Designing a minibinder for a RES domain-containing protein

The surface covered by the binder centres on a largely hydrophobic helix of the target, a RES domain-containing protein from Gammaproteobacteria, and extends over neighbouring strands, loops and a short helix near the C-terminus. The binder has 68 residues arranged in three helices. All structures and binding changes here are computed predictions, not laboratory measurements.

Target sequence: MTLAYRVADRRHPLFDGGGAALRGARWNSVGRRVIYACDTLAGAMLEVLAHLPTTRFPRHHAYIRIEIPAAVSCLTADLTELPDWSAPESPAARRYGDRWLGERRACVLHVPSVIVPEGCNLLINPLHPEFEHLRASAPLDLHWDARLFGSDV

Starting binder sequence: QNFSKEEKKILAFFAQFADVLDEEILNDFDRMIKKALKKTTSPKLKKRLKMILKIVRYLQKELKKAKQ

The predicted pose of the binder on its target:
């Protein structure tokens, strides 16, 4: 059993890959559903924090915990085939992800992160036959702690 | 603490996760950000990570005070 975490805007479903399909991302073209997650909550939060828009206060984030049974297929991206994966809008990373999604070689793919150097990121293909074995929590909300964050936050 | 507007947005993000935020998670942030700062060549990302680290270290101190 492997745990993964996804942090995103709770006003949209967190476990259907729709957010990535709408805008595209590093490892997928527009129109391709894929779920981006990390194997730690801190990693998932840092990925979001690094790209937060600076014009608005965040107020709708939540996380889900994803349970990935040991029997679910998992691969690791071969970085020797991806020398420029970290470039902005890397075409190589996008093509690699799109190919992986289309071929359905595994349900889960470990990929490197521009932000988290340990390579703790996962892609989950919701169209893979094994996806039905994954379990995700409902979005988990938080209670305000005034001692830690003060009354004006 | 007198935080900038951008730093207050980072703090507000963390506030959304207050129930699960503990010393171990904050230490993970500290470790990950320090490693990312050593590897990144992007000035924009480096500046962003430094702001996040400032907030993480503030929260580490506040959490220690709350436990005592």
């Amino acid at each position: 059993m492997t745990l993964a975490y996804r942090v995103a805007d709770r006003r949209h479903p967190l476990f259907d890959g729709g957010g990535a399909a709408l805008r595209g991302a590093r490892w997928n073209s527009v129109g391709r559903r894929v779920i981006y997650a990390c194997d730690t909550l801190a990693g998932a939060m840092l990925e979001v924090l690094a790209h937060l828009p600076t014009t608005r206060f965040p107020r709708h984030h939540a996380y889900i915990r994803i349970e990935i049974p040991a029997a679910v297929s998992c691969l690791t991206a071969d970085l020797t085939e991806l020398p420029d994966w970290s470039a902005p809008e890397s075409p190589a990373a996008r093509r690699y992800g799109d190919r992986w999604l289309g071929e359905r070689r595994a349900c889960v793919l470990h990929v490197p992160s521009v932000i988290v150097p340990e390579g703790c990121n996962l892609l989950i293909n919701p169209l893979h036959p094994e996806f039905e074995h994954l379990r995700a929590s409902a979005p988990l909300d938080l209670h305000w702690d005034a001692r830690l964050f003060g009354s004006d936050v | 603490q007198n935080f900038s507007k951008e730093e207050k947005k980072i703090l507000a993000f963390f506030a959304q996760f207050a129930d699960v935020l503990d010393e171990e998670i904050l230490n993970d942030f500290d470790r990950m950000i320090k490693k990312a700062l050593k590897k990144t060549t992007s000035p924009k990302l480096k500046k962003r990570l430094k702001m996040i680290l400032k907030i993480v270290r503030y929260l580490q101190k506040e959490l220690k005070k709350a436990k005592q």

Each design edits the baseline, the best binder so far, which is initially the starting sequence. Residues belong to the binder unless marked as the target's.

Problem: How does K5I+L11A+D19N+L21N affect predicted binding?

Solution: It is weaker. Asp19 rests against target Leu142 and His143 and hydrogen-bonds to the latter's backbone, whereas Asn19 bonds to target Tyr63. Polar Asn21 gives up leucine's contact with target Phe149, and Ala18 and Val20 also lose packing. A loosened binder loop is a plausible cause, though no edit is isolated.

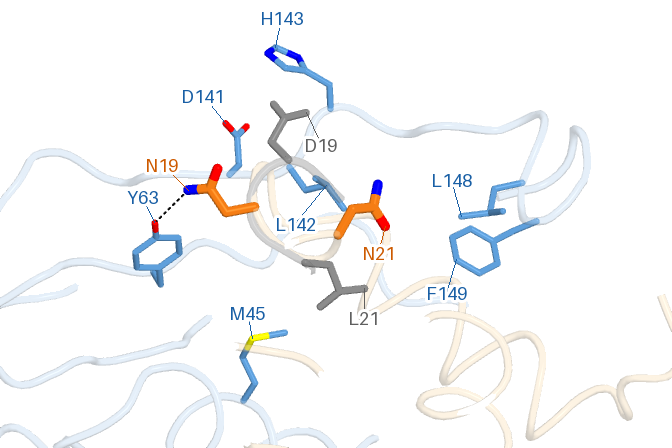
D19N and L21N near target Tyr63, His143 and Phe149, with old side chains gray, new ones orange and target residues blue. Only one of the repeated predictions is pictured each time, with dashes for its possible hydrogen bonds; the text counts only contacts that most of the models share.

Problem: What does F29L do?

Solution: The modelled interaction gets stronger, and this design becomes the baseline. In helix 2, Phe29 touches target Ala42, Met45, Leu46 and Leu49, while leucine keeps only Ala42 and Leu46. Meanwhile, Leu21 replaces Phe14 against target Met45. The smaller hydrophobic side chain may let the binder settle more comfortably on the target helix.

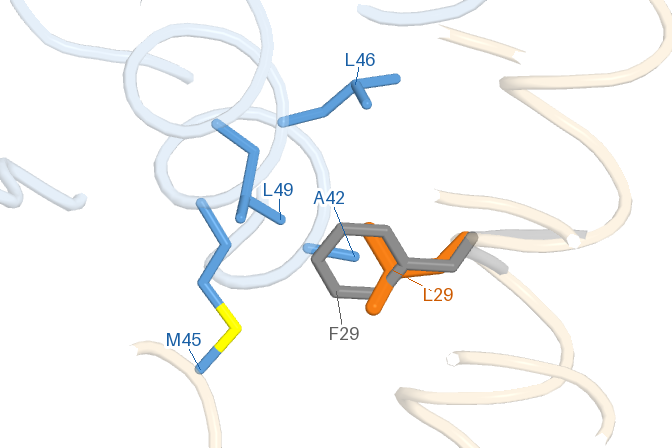
F29L beside target Ala42, Met45, Leu46 and Leu49.

Problem: How does S4N compare with the baseline?

Solution: It scores about the same and is not kept. Neither serine nor asparagine makes a lasting target contact from this N-terminal loop position, which probably explains the indifference.

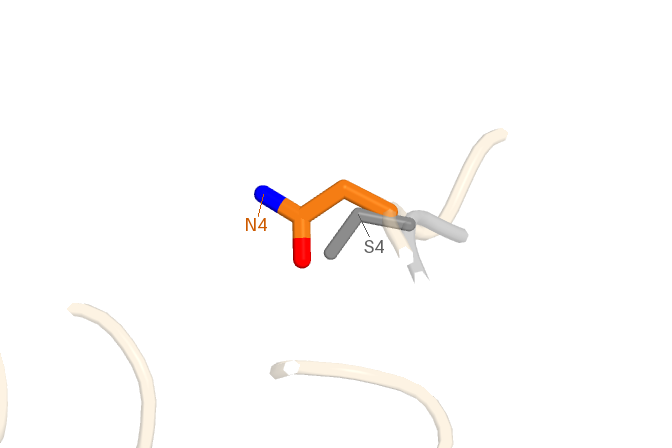
S4N, with no target residue close enough to be drawn.

Problem: What follows from L11V+F17I+A36Y+L49F?

Solution: The design is a poorer predicted binder. Phe17 in helix 1 sits among target Val7, Met45, His61, Ala62, Tyr63 and Leu142, of which isoleucine reaches only Met45. Val11 loses leucine's contacts with target Phe149 and Val153. Tyr36 and Phe49 both meet target Ile115, but apparently cannot make up for the thinner packing along helix 1.

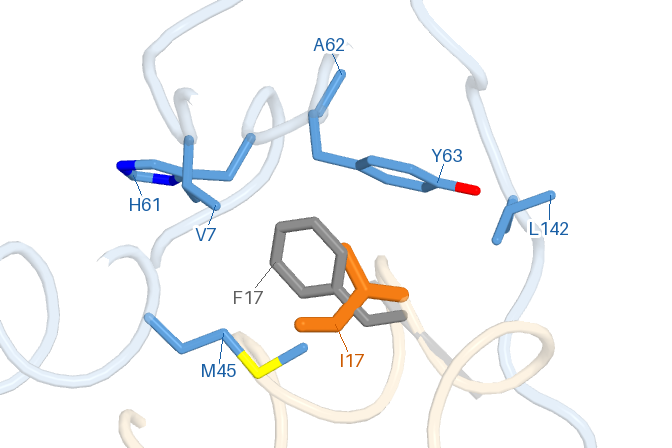
F17I with target Val7, Met45, His61 and Tyr63.

Problem: Where does K9R+A12M+F17W+L63F rank?

Solution: It scores below the baseline. Arg9 and Met12 extend their contacts, but Trp17 trades target His61 and Ala62 for target Leu41, and neighbouring Gln16 stops packing against target His61. The larger ring may fit this pocket poorly, although the other edits could contribute.

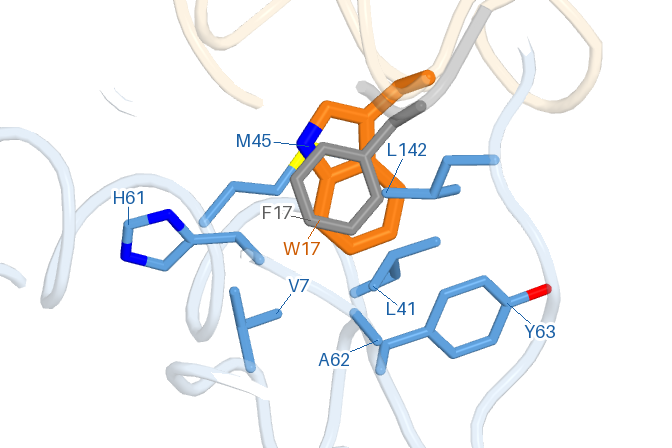
F17W with target Leu41, Met45, His61 and Tyr63.

Problem: What is the effect of I25R+L45Y+R48S+E62T?

Solution: Predicted binding is much weaker. Arg48 in helix 3 hydrogen-bonds to the backbone of target Leu49 and Leu52, whereas the short serine only grazes target Ala50 and Pro53. The other edited residues all gain packing, so the lost bonds are a reasonable suspect. The charge of Arg25 beside nonpolar target Leu41 and Ala42 may add to the cost.

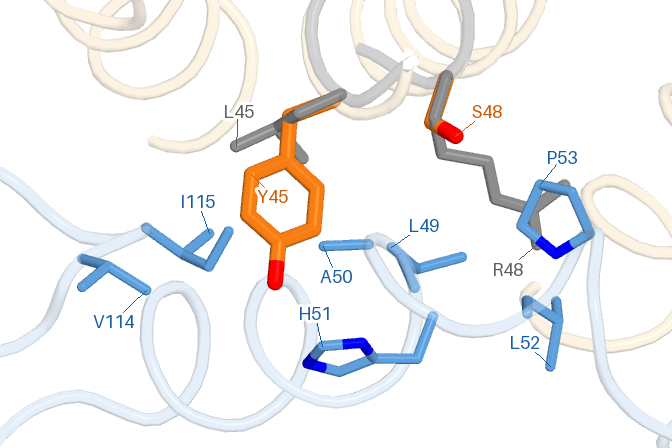
L45Y and R48S near target Leu49, His51, Leu52 and Ile115.

Problem: How does F17Y+A18M+V20E+R48F fare?

Solution: It is predicted to be severely damaging. Phe48 lies against the same target stretch as arginine but cannot donate its hydrogen bonds. Tyr17 loses target Val7, His61 and Leu142, perhaps because its hydroxyl suits the pocket poorly, and Met18 loses target Phe149. Glu20 gains a hydrogen bond to target Tyr63 without rescuing the combination.

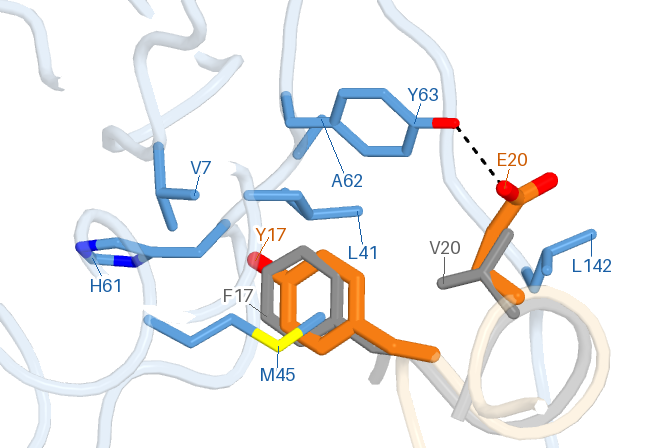
F17Y and V20E with target Met45, Tyr63 and Leu142.

Problem: What happens with A12S?

Solution: The edit is predicted to be tolerated, and the baseline stays as it is. Ala12 in helix 1 touches target Phe57 and Pro58, while serine merely brushes target Val153. The alanine's packing therefore seems dispensable.

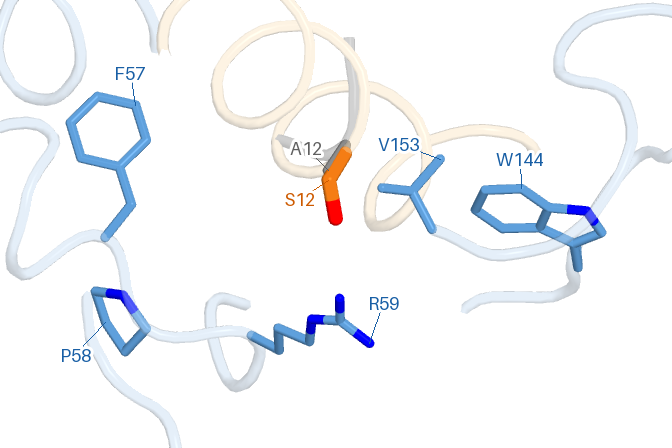
A12S near target Phe57, Pro58 and Val153.

Problem: How does the interface respond to F14Y+A15W+Q16M+M32Q?

Solution: The modelled interaction gets far weaker. Gln16 hydrogen-bonds to target His61 and to the backbone of target His60 and His61. Methionine lacks the amide and loses these bonds, though its backbone bonds to target Leu142. Gln32 exchanges packing around target Ala42 and Gly43 for a hydrogen bond to target Thr40. Either loss could matter, as could the bulk of Trp15.

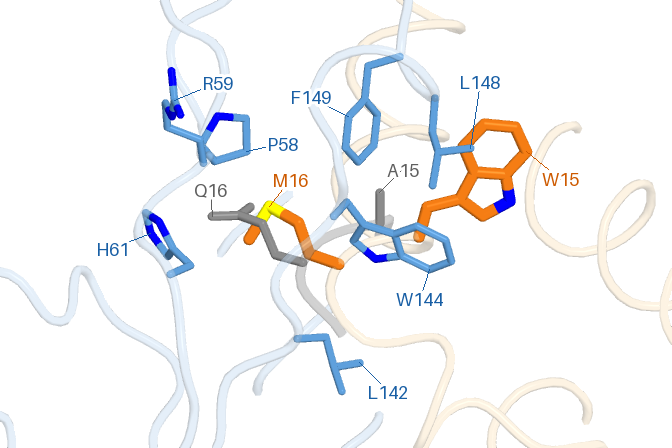
Q16M and A15W with target His61, Trp144 and Phe149.

Problem: What results from K9I+A12S+D19G+I52T?

Solution: Predicted binding is stronger, and all four edits join the baseline. Ile9 in helix 1 gives up lysine's hydrogen bond to the backbone of target Thr54 but adds packing against target Leu52 and Thr55. Gly19 forms a backbone-to-backbone hydrogen bond with target His143, which Asp19 only skims in the preceding baseline. Ser12 and Thr52 lose packing, so hydrophobic coverage at 9 and glycine's flexibility at 19 are the likelier contributors, though neither is isolated.

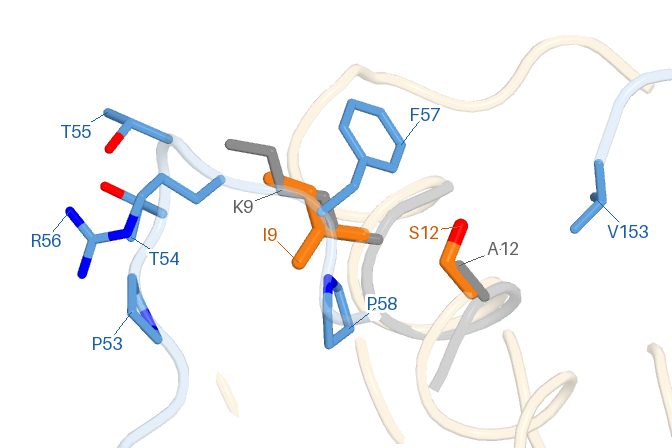
K9I and A12S beside target Thr54, Thr55, Phe57 and Pro58.

Problem: What does S12F do?

Solution: Predicted binding is essentially unchanged, and Ser12 stays. The ring keeps serine's contact with target Pro58 and adds target Phe57, while Lys5 gains a hydrogen bond to the backbone of target Thr55. These additions bring no evident benefit.

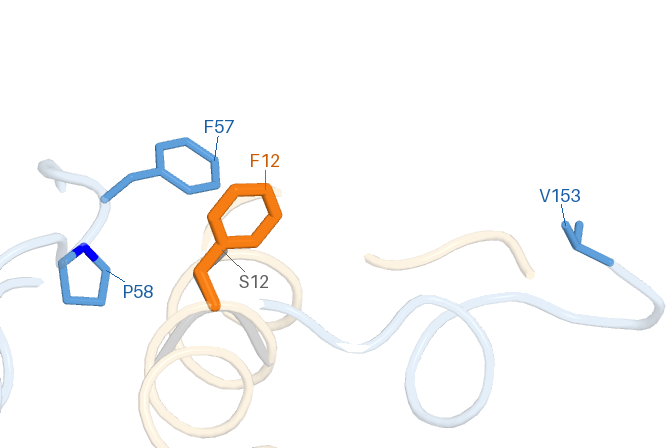
S12F with target Phe57, Pro58 and Val153.

Problem: How does S12T fare?

Solution: It scores level with the baseline and is not adopted. Threonine also touches target Phe57 and Pro58, and the same Lys5 bond appears. Position 12 seems to accept small, large, polar and nonpolar side chains alike.

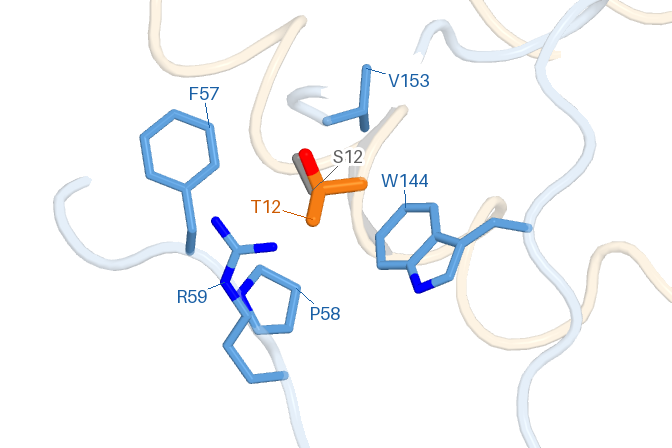
S12T near target Phe57, Pro58 and Trp144.

Problem: What is the effect of F14M?

Solution: The modelled interaction holds steady, so Phe14 remains. This helix 1 ring touches target Leu49 and Phe149, whereas methionine touches target Met45 and Leu49. One hydrophobic contact apparently substitutes for another.

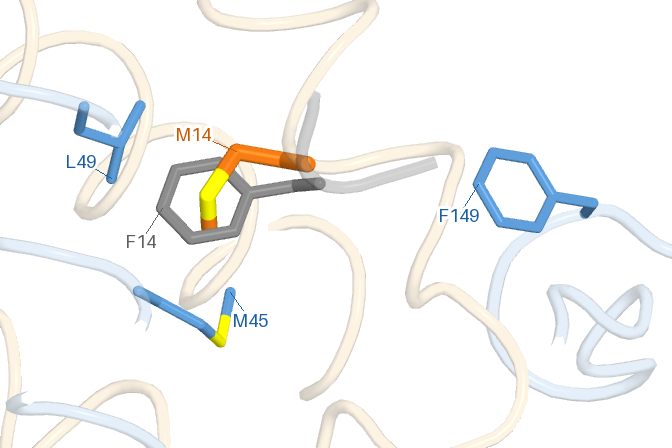
F14M among target Met45, Leu49 and Phe149.

Problem: Where does I10T+L21F+I25R+L29F rank?

Solution: It scores far below the baseline. Ile25 in helix 2 rests on target Ala42, but arginine finds no stable partner, and Ala18 loses target Phe149. Phe21 and the restored Phe29 both press on target Met45. Crowding there would fit the earlier preference for Leu29, though the loss of Ile25 may matter as much.

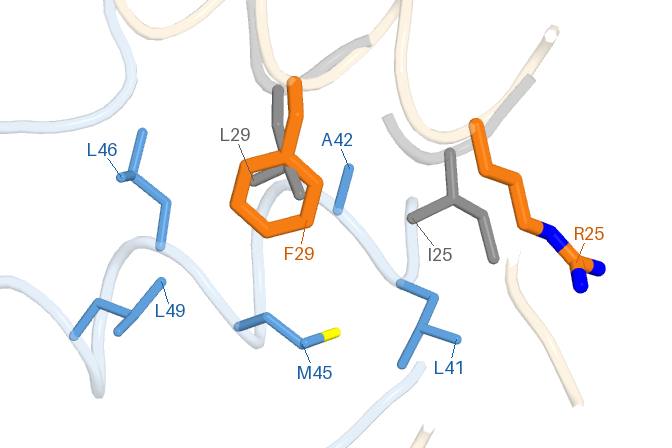
L29F and I25R beside target Ala42, Met45 and Leu46.

Problem: What follows from M32L+I33T+K35M+K39R?

Solution: These helix 2 edits are predicted to be tolerated, with no gain, and are not carried forward. Leu32 loses target Gly43, and Thr33 loosens the contact with target Leu46. Met35 settles on target Pro117, while Arg39 hydrogen-bonds to the backbone of target Ser113, Ile115 and Val116. Gains and losses may cancel, or both may be small.

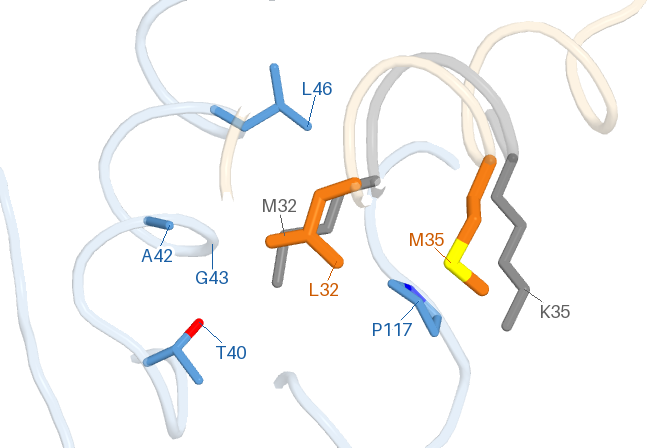
M32L and K35M near target Ala42, Gly43 and Pro117.

Problem: How does K5Y+L29F+R48E+L63T compare with the baseline?

Solution: It is a poorer predicted binder. Glutamate cannot donate the hydrogen bonds that Arg48 makes to the backbone of target Leu49 and Leu52, and Thr63 loses leucine's contact with target Leu148. Phe29, disfavoured earlier, also returns. Together these changes seem to outweigh the new bond from Tyr5 to the backbone of target Thr55.

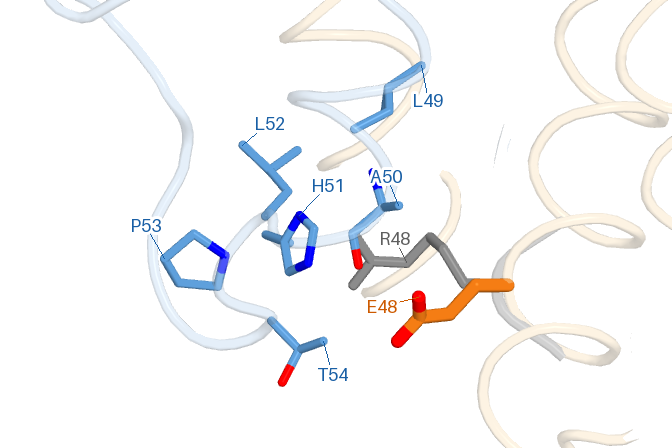
R48E with target Leu49, Ala50 and Leu52.

Problem: What happens with A15Y+Q16I+I33L+T52Y?

Solution: Predicted binding is much weaker. Ile16 still touches target Pro58 and His61 but loses glutamine's hydrogen bonds along target Arg59, His60 and His61. Position 15 shifts from target Phe149 to target Trp144, while Tyr52 gains a bond to the backbone of target Leu49. Once again, the loss of Gln16 comes with a large ring at 15, so their effects cannot be separated.

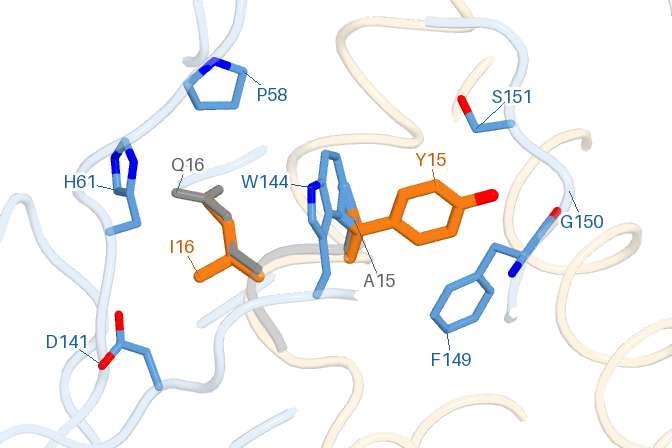
Q16I and A15Y with target Pro58, His61, Trp144 and Phe149.

Problem: What results from I9K+G19N+L21I+R48K?

Solution: The modelled interaction gets weaker. Lys9 recovers its bond to target Thr54 but loses target Leu52 and Thr55. Asn19 lacks glycine's backbone bond to target His143, and Ile21 hardly reaches target Met45. Lys48 keeps the backbone bond to target Leu52 but not to target Leu49. The result is consistent with useful roles for Ile9 and Gly19, without establishing either.

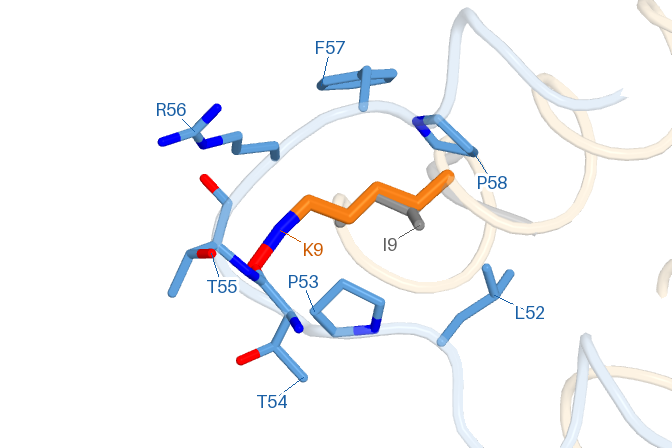
I9K beside target Leu52, Thr54, Thr55 and Phe57.

Problem: How does L59F affect predicted binding?

Solution: It stays about the same, and the edit is not kept. Leu59 in helix 3 touches target Phe149, whereas phenylalanine has no consistent contact. Leu11 also loses that target ring, while Ala36 gains target Ile115. The contact from position 59 appears not to be essential.

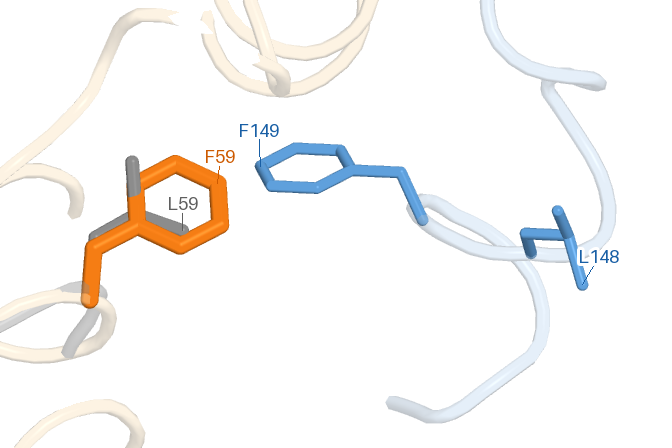
L59F near target Leu148 and Phe149.

The best design overall carries K9I+A12S+D19G+F29L+I52T. It is a better predicted binder than the start, and its interface is modelled with confidence.

Final binder sequence: QNFSKEEKIILSFFAQFAGVLDEEILNDLDRMIKKALKKTTSPKLKKRLKMTLKIVRYLQKELKKAKQ

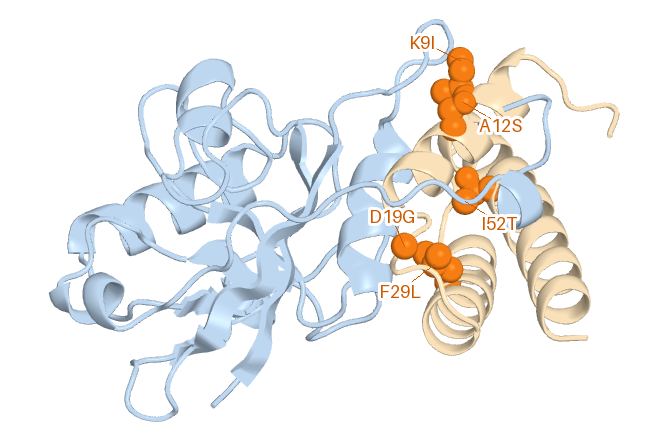
The whole final complex, with the target pale blue, the binder pale orange and side chains that differ from the start as orange spheres.

Against this target, the predictions favour a closely fitted hydrophobic centre bordered by hydrogen bonds to the target backbone. Helix 1 carries much of the interface. Phe13, which is never edited, lies against target Val7, Met45, Val48, Leu49, Leu52 and His61, and Phe17 fills the adjoining pocket by target Tyr63. Around them, the favoured pattern is hydrophobic Ile9 on the target loop, the Gln16 amide bonded along target Arg59 to His61, Gly19 against the backbone of target His143, and Arg48 donating bonds to target Leu49 and Leu52. Aliphatic side chains are favoured at 21, 25 and 29, although only the preference for Leu29 over phenylalanine rests on an isolated edit.

The predictions argue against isoleucine, tryptophan or tyrosine at 17, nonpolar replacements at 16, large rings at 15, asparagine at 19, arginine at 25 and replacing Leu21 or Arg48, with the caution that each is seen only alongside other edits. Positions 4, 12, 14 and 59 and the later part of helix 2 accept the substitutions tried. Extra contacts alone do not reliably strengthen predicted binding.